The target is the HicA-like toxin of the HicAB toxin-antitoxin system from Pseudomonadota.

Target sequence: MSAKLRIQSAIETLQQHKTNLCCEEVKSLLQDLGFEVRDGKQGGHKIFVHPGLPSFMSGSFNCGHGKNPEIKPGYIGKIIKVLRQYNDELEAYLEKTA

Starting antibody Fv, numbered sequentially along each chain: VH: QVQLQESGPGLVKPSETLSLTCTVSGFTDDDYHDHWVRQAPGKGLEWLGVIDQGVITKYNTPFTSRLTISVDTSKNQFSLKLSSVTAADTAVYYCARSSENPLDHWGQGTLVTVSS VL: EIVLTQSPDFQSVTPKEKVTITCRASQSVKNYLHWYQQKPDQSPKLLIKHATTLVSGIPSRFSGSGSGTDFTLTINSLEAEDAATYYCQQSYSKPWTFGQGTKLEIK

Co-folded model of the target and the binder:
């Protein structure tokens, strides 16, 4: 699958799962694109970075409680914005590591 | 409305540690990056470093051994410590916060003078 | 580290004139180049982000152009309150760097 199609598939997955996406699914989706996901200072807070994107600093999302917690509202849209804003760098990264 | 305010001593003796705190209010975005920038009198802007999301730090190369940026989330504060200061560290120090934009929120700046 | 070189260092300008300030990067910063205005005794204010995007609340006489290594800030029909120092800044890679500044005075 081309780098362009991988990024588009990730965006489509995020768009289709408005409020019911589990944090582990978001983490796996980001990791498949080369992001690293770390715990933040507070429980449920997650930070993602990408060492292969020179201009990207970091992003975050929050998770709910319990078993297989869901991502808190509004973060899916923010993650989509990151994927679109850094698309060209991300494409270049994925092509080099394919 | 986002507001940043620097606080700390305006005078520091050579070889001591310059310590400043930035208090942030009105910010609603969880994706924040907290920066320190300085400007020596009559000179340009110099980026010192950033702490991303309260945990990930990056410092400008000349400062890696002397600079610490940290966060106190319970007080909505982030801080700068610059050790072993000399007269060359005399500057106006700005705190700034970014999210989607580069440095779009700035404090007022505070002059710190390094003098005996 | 990416060095940003502005030109000119200083310019004295008559009101209503067009002003052009350039910024050259030592290597490509793509569109991650931003412009700030700093008036005397004030903190910097973001004018233009990502080379060309005017920040909300900034007068439309300001515009930005360029990509890669060569960038331009333009002030169409200069006004007296535009007397300030202008800085370019790159956010393509850390450390973030500023140009040396361009001081703009009104005749």
């Amino acid at each position: 699958m081309s780098a362009k199609l991988r990024i588009q598939s990730a965006i489509e997955t995020l768009q289709q799962h408005k409020t019911n996406l589990c944090c582990e699914e978001v983490k796996s989706l980001l990791q498949d694109l080369g992001f690293e996901v770390r715990d933040g200072k507070q429980g449920g807070h997650k930070i993602f970075v990408h060492p292969g994107l020179p201009s990207f600093m970091s992003g975050s999302f929050n998770c709910g409680h319990g078993k297989n917690p869901e991502i808190k509202p509004g973060y899916i849209g923010k993650i989509i914005k990151v994927l679109r804003q850094y698309n060209d760098e991300l494409e270049a990264y994925l092509e080099k590591t394919a | 409305q986002v507001q940043l305010q620097e606080s700390g001593p305006g005078l520091v003796k050579p070889s001591e540690t310059l310590s400043l705190t930035c208090t942030v209010s009105g910010f609603t975005d969880d994706d924040y990056h907290d920066h320190w920038v300085r400007q020596a009198p009559g000179k340009g802007l110099e980026w010192l470093g950033v702490i991303d999301q309260g945990v990930i730090t990056k410092y400008n190369t000349p400062f890696t051994s002397r600079l610490t940026i940290s966060v106190d989330t319970s007080k909505n504060q982030f801080s700068l410590k610059l050790s072993s200061v000399t007269a060359a560290d005399t500057a106006v120090y700005y705190c700034a916060r970014s999210s989607e934009n580069p440095l779009d929120h700035w404090g007022q700046g505070t002059l710190v003078t390094v003098s005996s | 580290e990416i060095v940003l070189t502005q030109s000119p260092d200083f310019q004295s300008v008559t009101p209503k004139e067009k002003v052009t300030i350039t910024c050259r990067a030592s290597q490509s910063v793509k569109n991650y180049l931003h412009w700030y205005q700093q008036k005397p005794d004030q903190s910097p204010k973001l004018l233009i982000k990502h080379a060309t995007t005017l920040v909300s609340g900034i007068p439309s006489r300001f515009s930005g152009s360029g990509s890669g290594t060569d960038f331009t800030l333009t002030i169409n029909s200069l006004e007296a309150e535009d007397a300030a120092t202008y800085y370019c800044q790159q956010s393509y890679s850390k450390p973030w760097t500023f140009g040396q500044g361009t001081k703009l005075e009104i005749k």

Every structure here, and every verdict on whether a mutation strengthens, weakens or preserves binding, is computed rather than measured.

We first evaluate light-chain Tyr32Asn/Ser93Asp, which is predicted to bind more strongly than the starting design. Tyr32 in CDR-L1 hydrogen-bonds to target Ser55 and Glu89 and rests against Tyr86, whereas asparagine only grazes the first two. Position 93 in CDR-L3 brushes target Pro54 either way, and heavy-chain Asp30 loses a hydrogen bond to target Asn62. The contacts do not explain the gain. Both mutations carry forward, making this the incumbent, our best design so far.

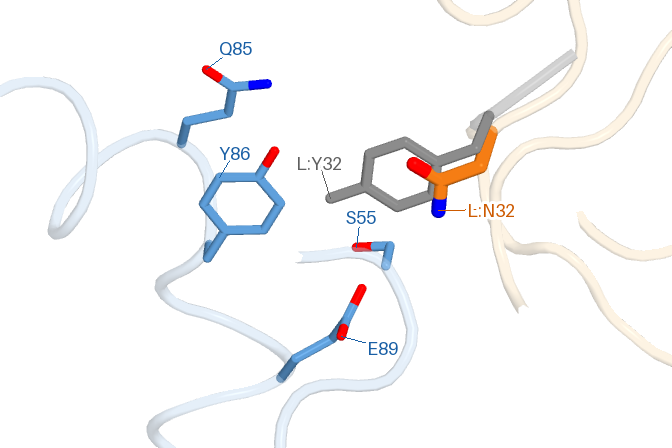
Light-chain Tyr32Asn, with the old side chain gray, the new one orange, and target Ser55, Gln85, Tyr86 and Glu89 blue. These views use one predicted model apiece and draw its polar contacts as dashes; the discussion ignores those that don't recur across predictions.

Heavy-chain Asp31Glu with light-chain Tyr92Val, set against the incumbent, is predicted to be far worse. Asp31 in CDR-H1 hydrogen-bonds to the side chain and backbone of target Ser60. Tyr92 in CDR-L3 lies against target Pro54 and bonds backbone to backbone with Ser55. The variant cannot be placed reliably on the target. Glutamate may be too long for the serine bonds, although neither mutation is tested alone.

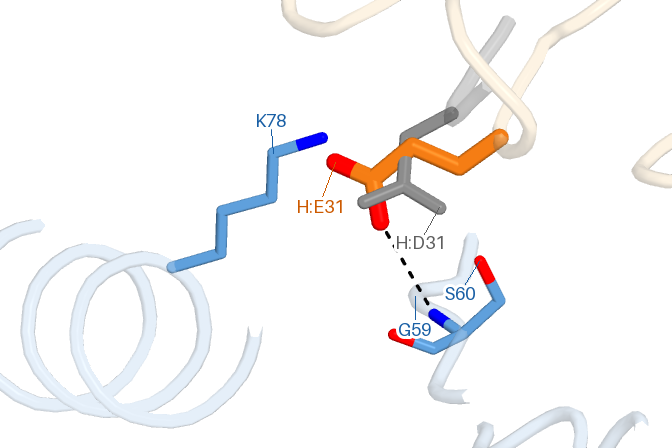
Heavy-chain Asp31Glu with target Gly59, Ser60 and Lys78.

Let's talk about heavy-chain His35Trp/Gln53Phe/Ile56Gln. It severely hurts predicted binding. In CDR-H2, Gln53 contacts target Ile47 and hydrogen-bonds to Ser58, while binder Ile56 skims target Arg38, Ile47 and Val49. His35 in CDR-H1 just reaches target Met57. No dependable pose emerges, so we can only suspect the added aromatic bulk and the loss of a hydrogen-bonding amide at 53.

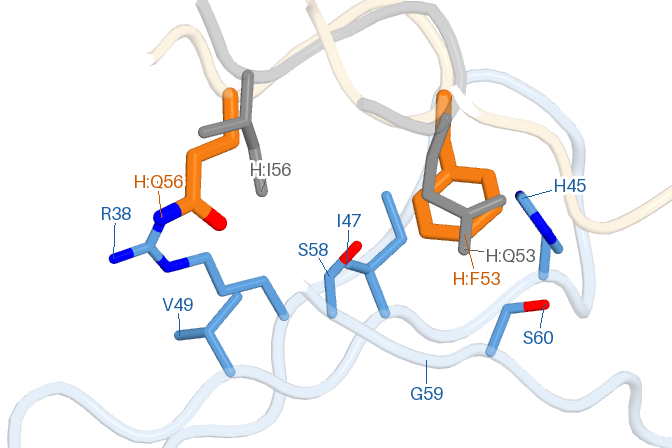
Heavy-chain Gln53Phe/Ile56Gln with target residues including Arg38, Ile47, Val49 and Ser58.

As long as heavy-chain His35Met and light-chain Tyr92Val are both included, the binder is expected to underperform the incumbent. Met35 meets target Met57 more fully than histidine does. Val92 keeps the backbone bond to target Ser55, which needs no particular side chain, but packs against that serine instead of Pro54. Losing the ring against proline may cost more than the methionine contact returns.

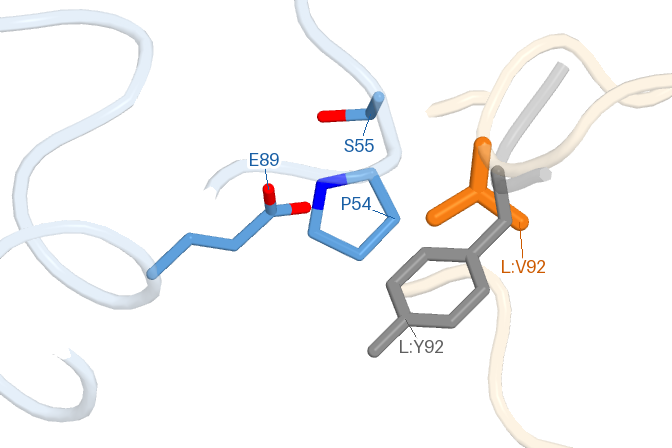
Light-chain Tyr92Val with target Pro54, Ser55 and Glu89.

For the variant with heavy-chain Asp30Val and light-chain Trp96Met, the modelled interface binds worse. Asp30 in CDR-H1 hydrogen-bonds to target Tyr75 and forms a salt bridge with Lys78. Valine can do neither and only brushes the lysine. In CDR-L3, Trp96 presses against target Met57, which the slimmer methionine hardly reaches. Either loss could account for the decline.

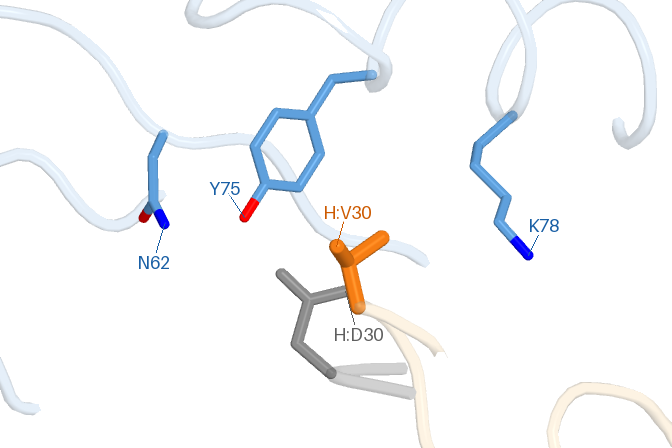
Heavy-chain Asp30Val with target Asn62, Tyr75 and Lys78.

Next we evaluate heavy-chain Asp31Leu/His33Ser/Val55Asp, predicted to bind far more weakly than the incumbent. Leucine lacks the carboxylate that Asp31 offers target Ser60, and serine has less surface than CDR-H1 His33 to lay against target Met57. Val55 in CDR-H2 contacts target Lys41 and Ile47, so aspartate would put charge beside a hydrophobic side chain. These remain inferences, since the variant has no trustworthy pose.

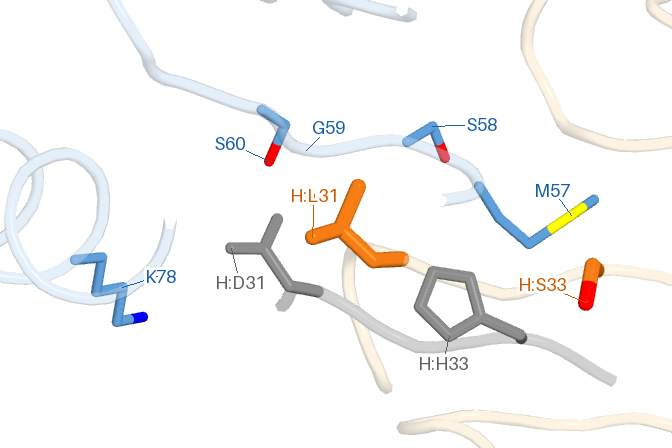
Heavy-chain Asp31Leu/His33Ser with target Met57, Ser58, Gly59, Ser60 and Lys78.

Heavy-chain Val55Tyr/Glu100Asp versus the incumbent: the prediction is worse. Tyrosine keeps valine's contact with target Lys41 but gives up Ile47. Glu100 in CDR-H3 forms a salt bridge with target Lys81, whereas aspartate, apparently too short despite its matching charge, merely grazes target Gln85. Elsewhere, heavy-chain His33 replaces Gln53 in hydrogen bonding to target Ser58, and heavy-chain Asp30 gains a backbone bond to target Ser60, seemingly too little compensation.

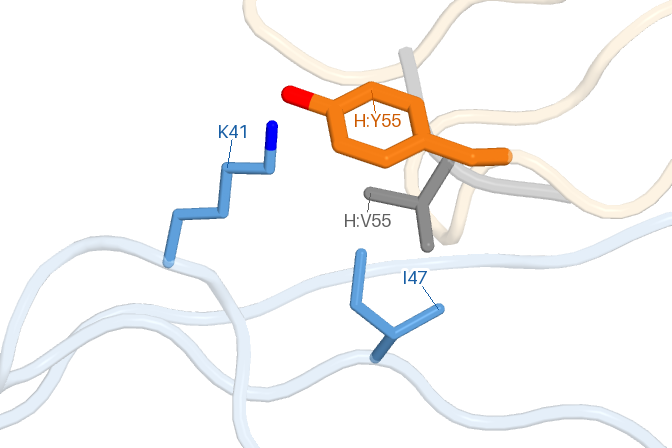
Heavy-chain Val55Tyr with target Lys41 and Ile47.

Let's turn to heavy-chain His33Gln with light-chain Asn32Tyr. It leaves predicted binding about the same. Glutamine lies against target Met57 as histidine does, and the restored tyrosine recovers its hydrogen bonds to target Ser55 and Glu89. Heavy-chain Gln53 gains a bond to the backbone of target Gly59, while light-chain Lys94 loses contact with target Met57. The added bonds bring no evident net benefit, and the incumbent stays.

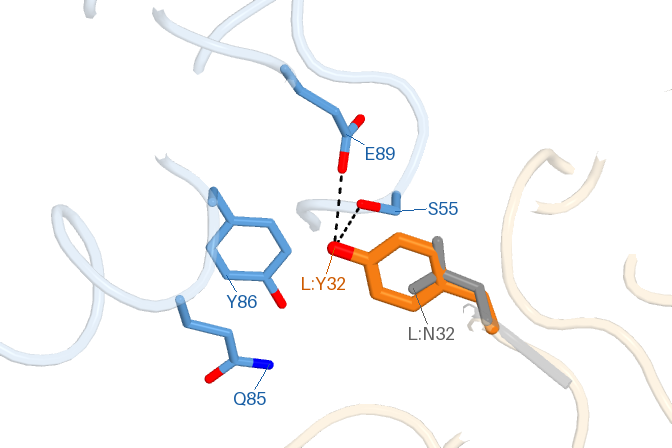
Light-chain Asn32Tyr with target Ser55, Gln85, Tyr86 and Glu89.

With heavy-chain Gln53Asn and light-chain Asn32Trp included, the binder is expected to track the incumbent closely. The shorter amide at 53 still contacts target Ile47 and hydrogen-bonds to Ser58. Tryptophan, unlike the asparagine it replaces, bonds to target Ser55 and Glu89 and lies against Gln85 and Tyr86. Again a ring at 32 adds contacts without a net gain, and neither mutation is kept.

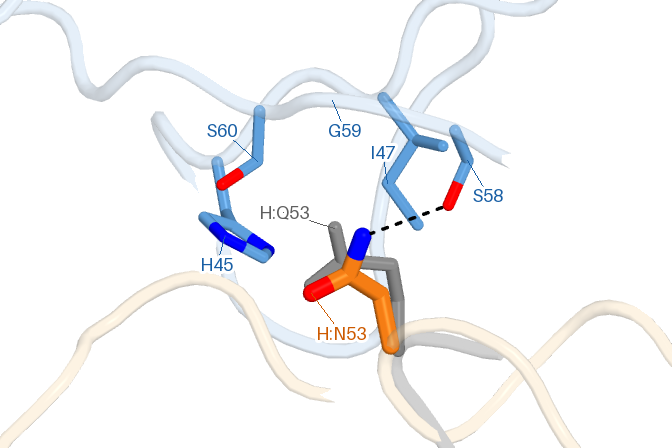
Heavy-chain Gln53Asn with target His45, Ile47, Ser58, Gly59 and Ser60.

For the variant with heavy-chain Val55Trp and light-chain Asn32Ala/Asp93Met, the computed interface binds far worse. Valine's packing against target Lys41 and Ile47 disappears, and neither Trp55 nor Ala32 finds a consistent partner. Met93 only skims target Ser55. Heavy-chain Gln53 also loses target Ile47 and Ser58, and heavy-chain Asp31 loses its bond to the backbone of target Ser60. Perhaps the bulky indole disturbs the neighbouring loops, but the light-chain mutations may contribute.

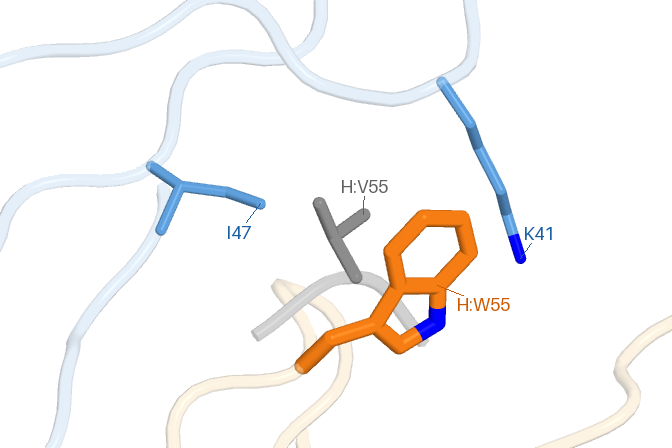
Heavy-chain Val55Trp with target Lys41 and Ile47.

Now we evaluate heavy-chain His33Gln/Gly54Asn, predicted to bind more strongly than the incumbent. Gly54 in CDR-H2 has only a glancing contact with target Lys41, whereas asparagine packs against target Ile47 and Ser58 and hydrogen-bonds to the serine. Gln33 meets target Met57 more lightly than histidine does. The pose shifts: heavy-chain Ile56 settles on target Val49 and Met57, and heavy-chain Lys58 joins it at the methionine. In exchange, heavy-chain Asp31 releases target Ser60 and heavy-chain Gln53 leaves target Ile47. Better coverage of these hydrophobic strand residues plausibly explains the gain, though neither mutation is isolated. Both pass into the new incumbent.

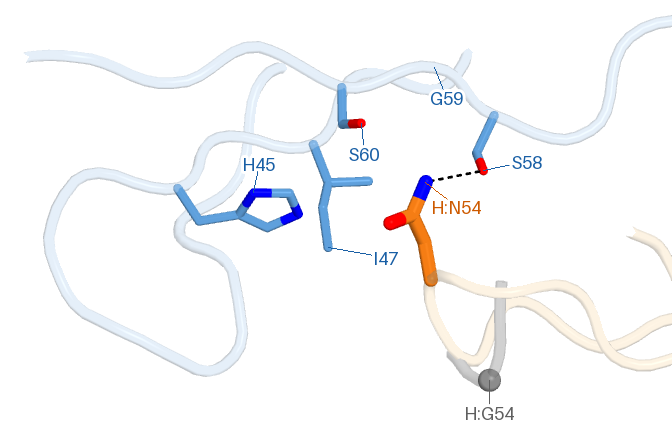
Heavy-chain Gly54Asn, with the old binder laid onto the new pose, beside target residues including Ile47 and Ser58.

Heavy-chain Gln53Ser/Asn54Asp/Lys58Met, compared with this incumbent, is predicted to be far worse. Gln53 now only brushes target Ser58, but Asn54 bonds to it and touches target Ile47, and Lys58 lies along target Met57. Aspartate keeps asparagine's shape while removing its hydrogen-bond donor and adding a charge that may be costly to bury. With no reliable pose, that explanation stays tentative.

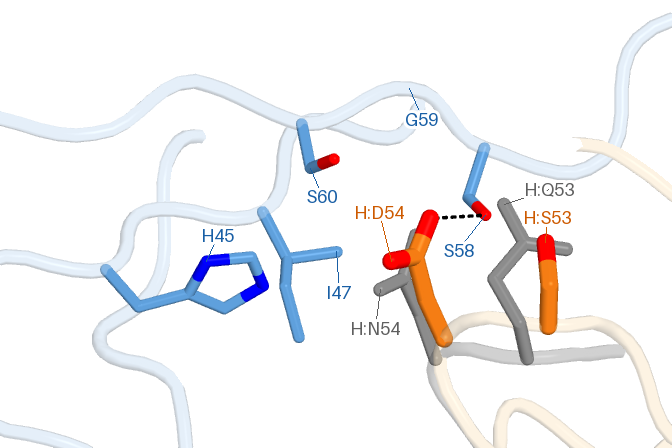
Heavy-chain Gln53Ser/Asn54Asp with target His45, Ile47, Ser58, Gly59 and Ser60.

Let's talk about light-chain Asn32Tyr/Tyr92Arg/Asp93Gly. It helps predicted binding. Where Tyr92 offers a backbone hydrogen bond to target Ser55, arginine reaches a target helix, bonding to the Gln85 backbone and to Asn87 and forming a salt bridge with Asp88. Its long, positively charged side chain seems well suited to this cluster of acceptors. Tyr32 rests on target Gln85, where Asn32 has no stable contact, and position 93 remains peripheral. Light-chain Lys94 gains packing and a backbone bond with target Ser55, and heavy-chain Asp52 gains a bond to the backbone of target Ser58. The three mutations share the credit and enter the incumbent together.

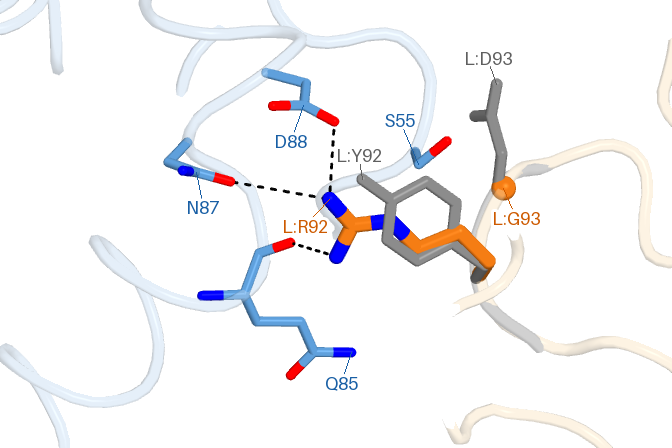
Light-chain Tyr92Arg/Asp93Gly, with the old binder laid onto the new pose, beside target Ser55, Gln85, Asn87 and Asp88.

As long as it carries heavy-chain Asp52Tyr/Ile56Leu, the binder is expected to fall far below the incumbent. Asp52 in CDR-H2 touches target Met57 and hydrogen-bonds to both backbone and side chain of Ser58, while Ile56 covers target Val49 and Met57. The variant finds no convincing placement. A ring may not fit the aspartate's site, and leucine's different branching may matter too.

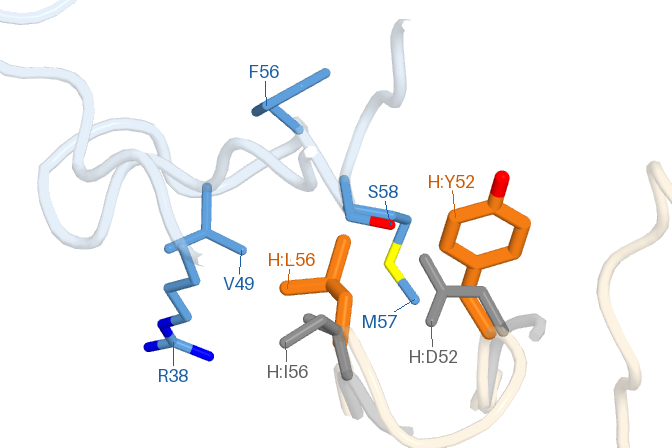
Heavy-chain Asp52Tyr/Ile56Leu, laid onto the earlier design's pose, with target Arg38, Val49, Phe56, Met57 and Ser58.

For the heavy-chain Val50Trp/Asp52Val variant, the modelled interface binds far worse. Position 50 in CDR-H2 contacts target Met57 as either residue. Val52, however, cannot make aspartate's hydrogen bonds and only grazes target Ile47, Val49 and Ser58. The antibody adopts a different pose, possibly because it loses a polar anchor while gaining bulk nearby.

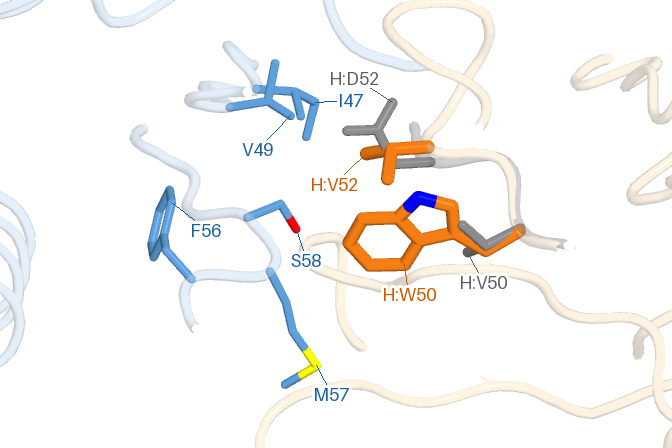
Heavy-chain Val50Trp/Asp52Val, with the old binder laid onto the new pose, beside target Ile47, Val49, Phe56, Met57 and Ser58.

We evaluate heavy-chain Asp52Arg with light-chain Lys94Glu, and this binder is predicted to bind far more weakly than the incumbent. Both mutations reverse a charge at a well-connected position: Asp52 holds target Ser58, and Lys94 in CDR-L3 bonds to target Ser55 and lies against Met57. The new pose is too uncertain to read, but exchanging acceptors and donors probably disrupts these bonds.

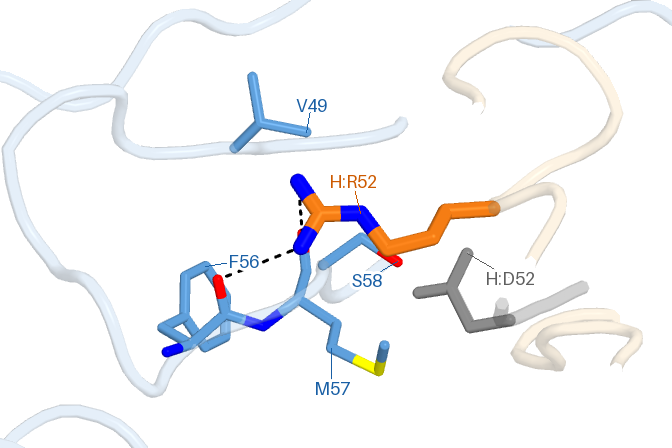
Heavy-chain Asp52Arg with target Val49, Phe56, Met57 and Ser58.

Heavy-chain Asp52His with light-chain Arg92Asn versus the incumbent: the prediction is worse. Histidine lies along target Met57, Ser58 and Gly59 and bonds to the serine's side chain, but no longer to its backbone. Asn92 loses arginine's bonds to the target helix, including the salt bridge. As the pose shifts, heavy-chain Asn54 leaves target Ile47 and Ser58, and new contacts from heavy-chain Asp30 to target His45, Asn62 and Tyr75 apparently fail to compensate.

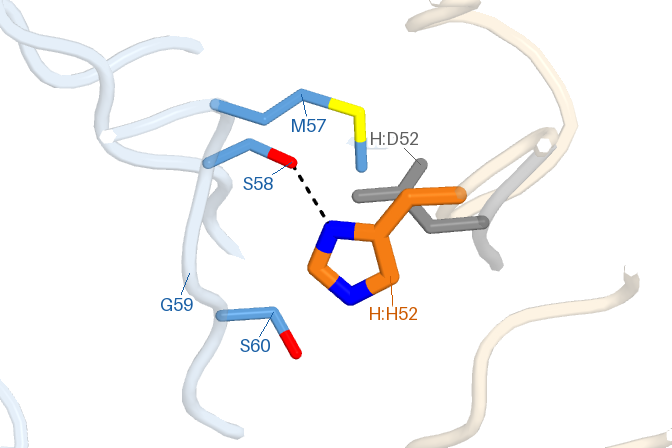
Heavy-chain Asp52His, with the old binder laid onto the new pose, beside target Met57, Ser58, Gly59 and Ser60.

The best design overall is therefore the incumbent, which differs from the start by heavy-chain His33Gln/Gly54Asn and light-chain Tyr92Arg/Ser93Gly, with light-chain position 32 back at tyrosine. It is predicted to bind far better than the start, and its interface is modelled with confidence.

Final sequence: VH: QVQLQESGPGLVKPSETLSLTCTVSGFTDDDYQDHWVRQAPGKGLEWLGVIDQNVITKYNTPFTSRLTISVDTSKNQFSLKLSSVTAADTAVYYCARSSENPLDHWGQGTLVTVSS VL: EIVLTQSPDFQSVTPKEKVTITCRASQSVKNYLHWYQQKPDQSPKLLIKHATTLVSGIPSRFSGSGSGTDFTLTINSLEAEDAATYYCQQSRGKPWTFGQGTKLEIK

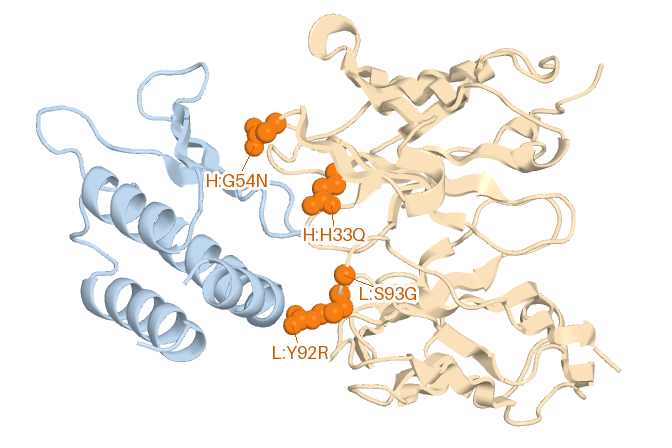
The whole final complex, with the target pale blue, the binder pale orange, and side chains that differ from the start as orange spheres.

The predictions favor a binder built around target Met57 and Ser58. On the heavy chain, compact polar side chains, Asp52 and Asn54, hydrogen-bond to the serine, while Val50, Ile56 and Lys58 supply aliphatic surface around the methionine. Asn54 also covers target Ile47, and Ile56 covers target Val49. On the light chain, the favored combination has Lys94 holding target Ser55 and Met57, a long positive Arg92 reaching target Gln85, Asn87 and Asp88, and Tyr32 against target Gln85, although a ring at 32 is never shown to help alone.

The predictions argue most consistently against replacing heavy-chain Asp52: variants with tyrosine, valine, arginine or histidine all fare worse, though each carries a second mutation. With the same caveat, they discourage an acid at heavy-chain 54 or light-chain 94, a short neutral replacement for light-chain Arg92, and large aromatics at heavy-chain 35, 50, 53 or 55.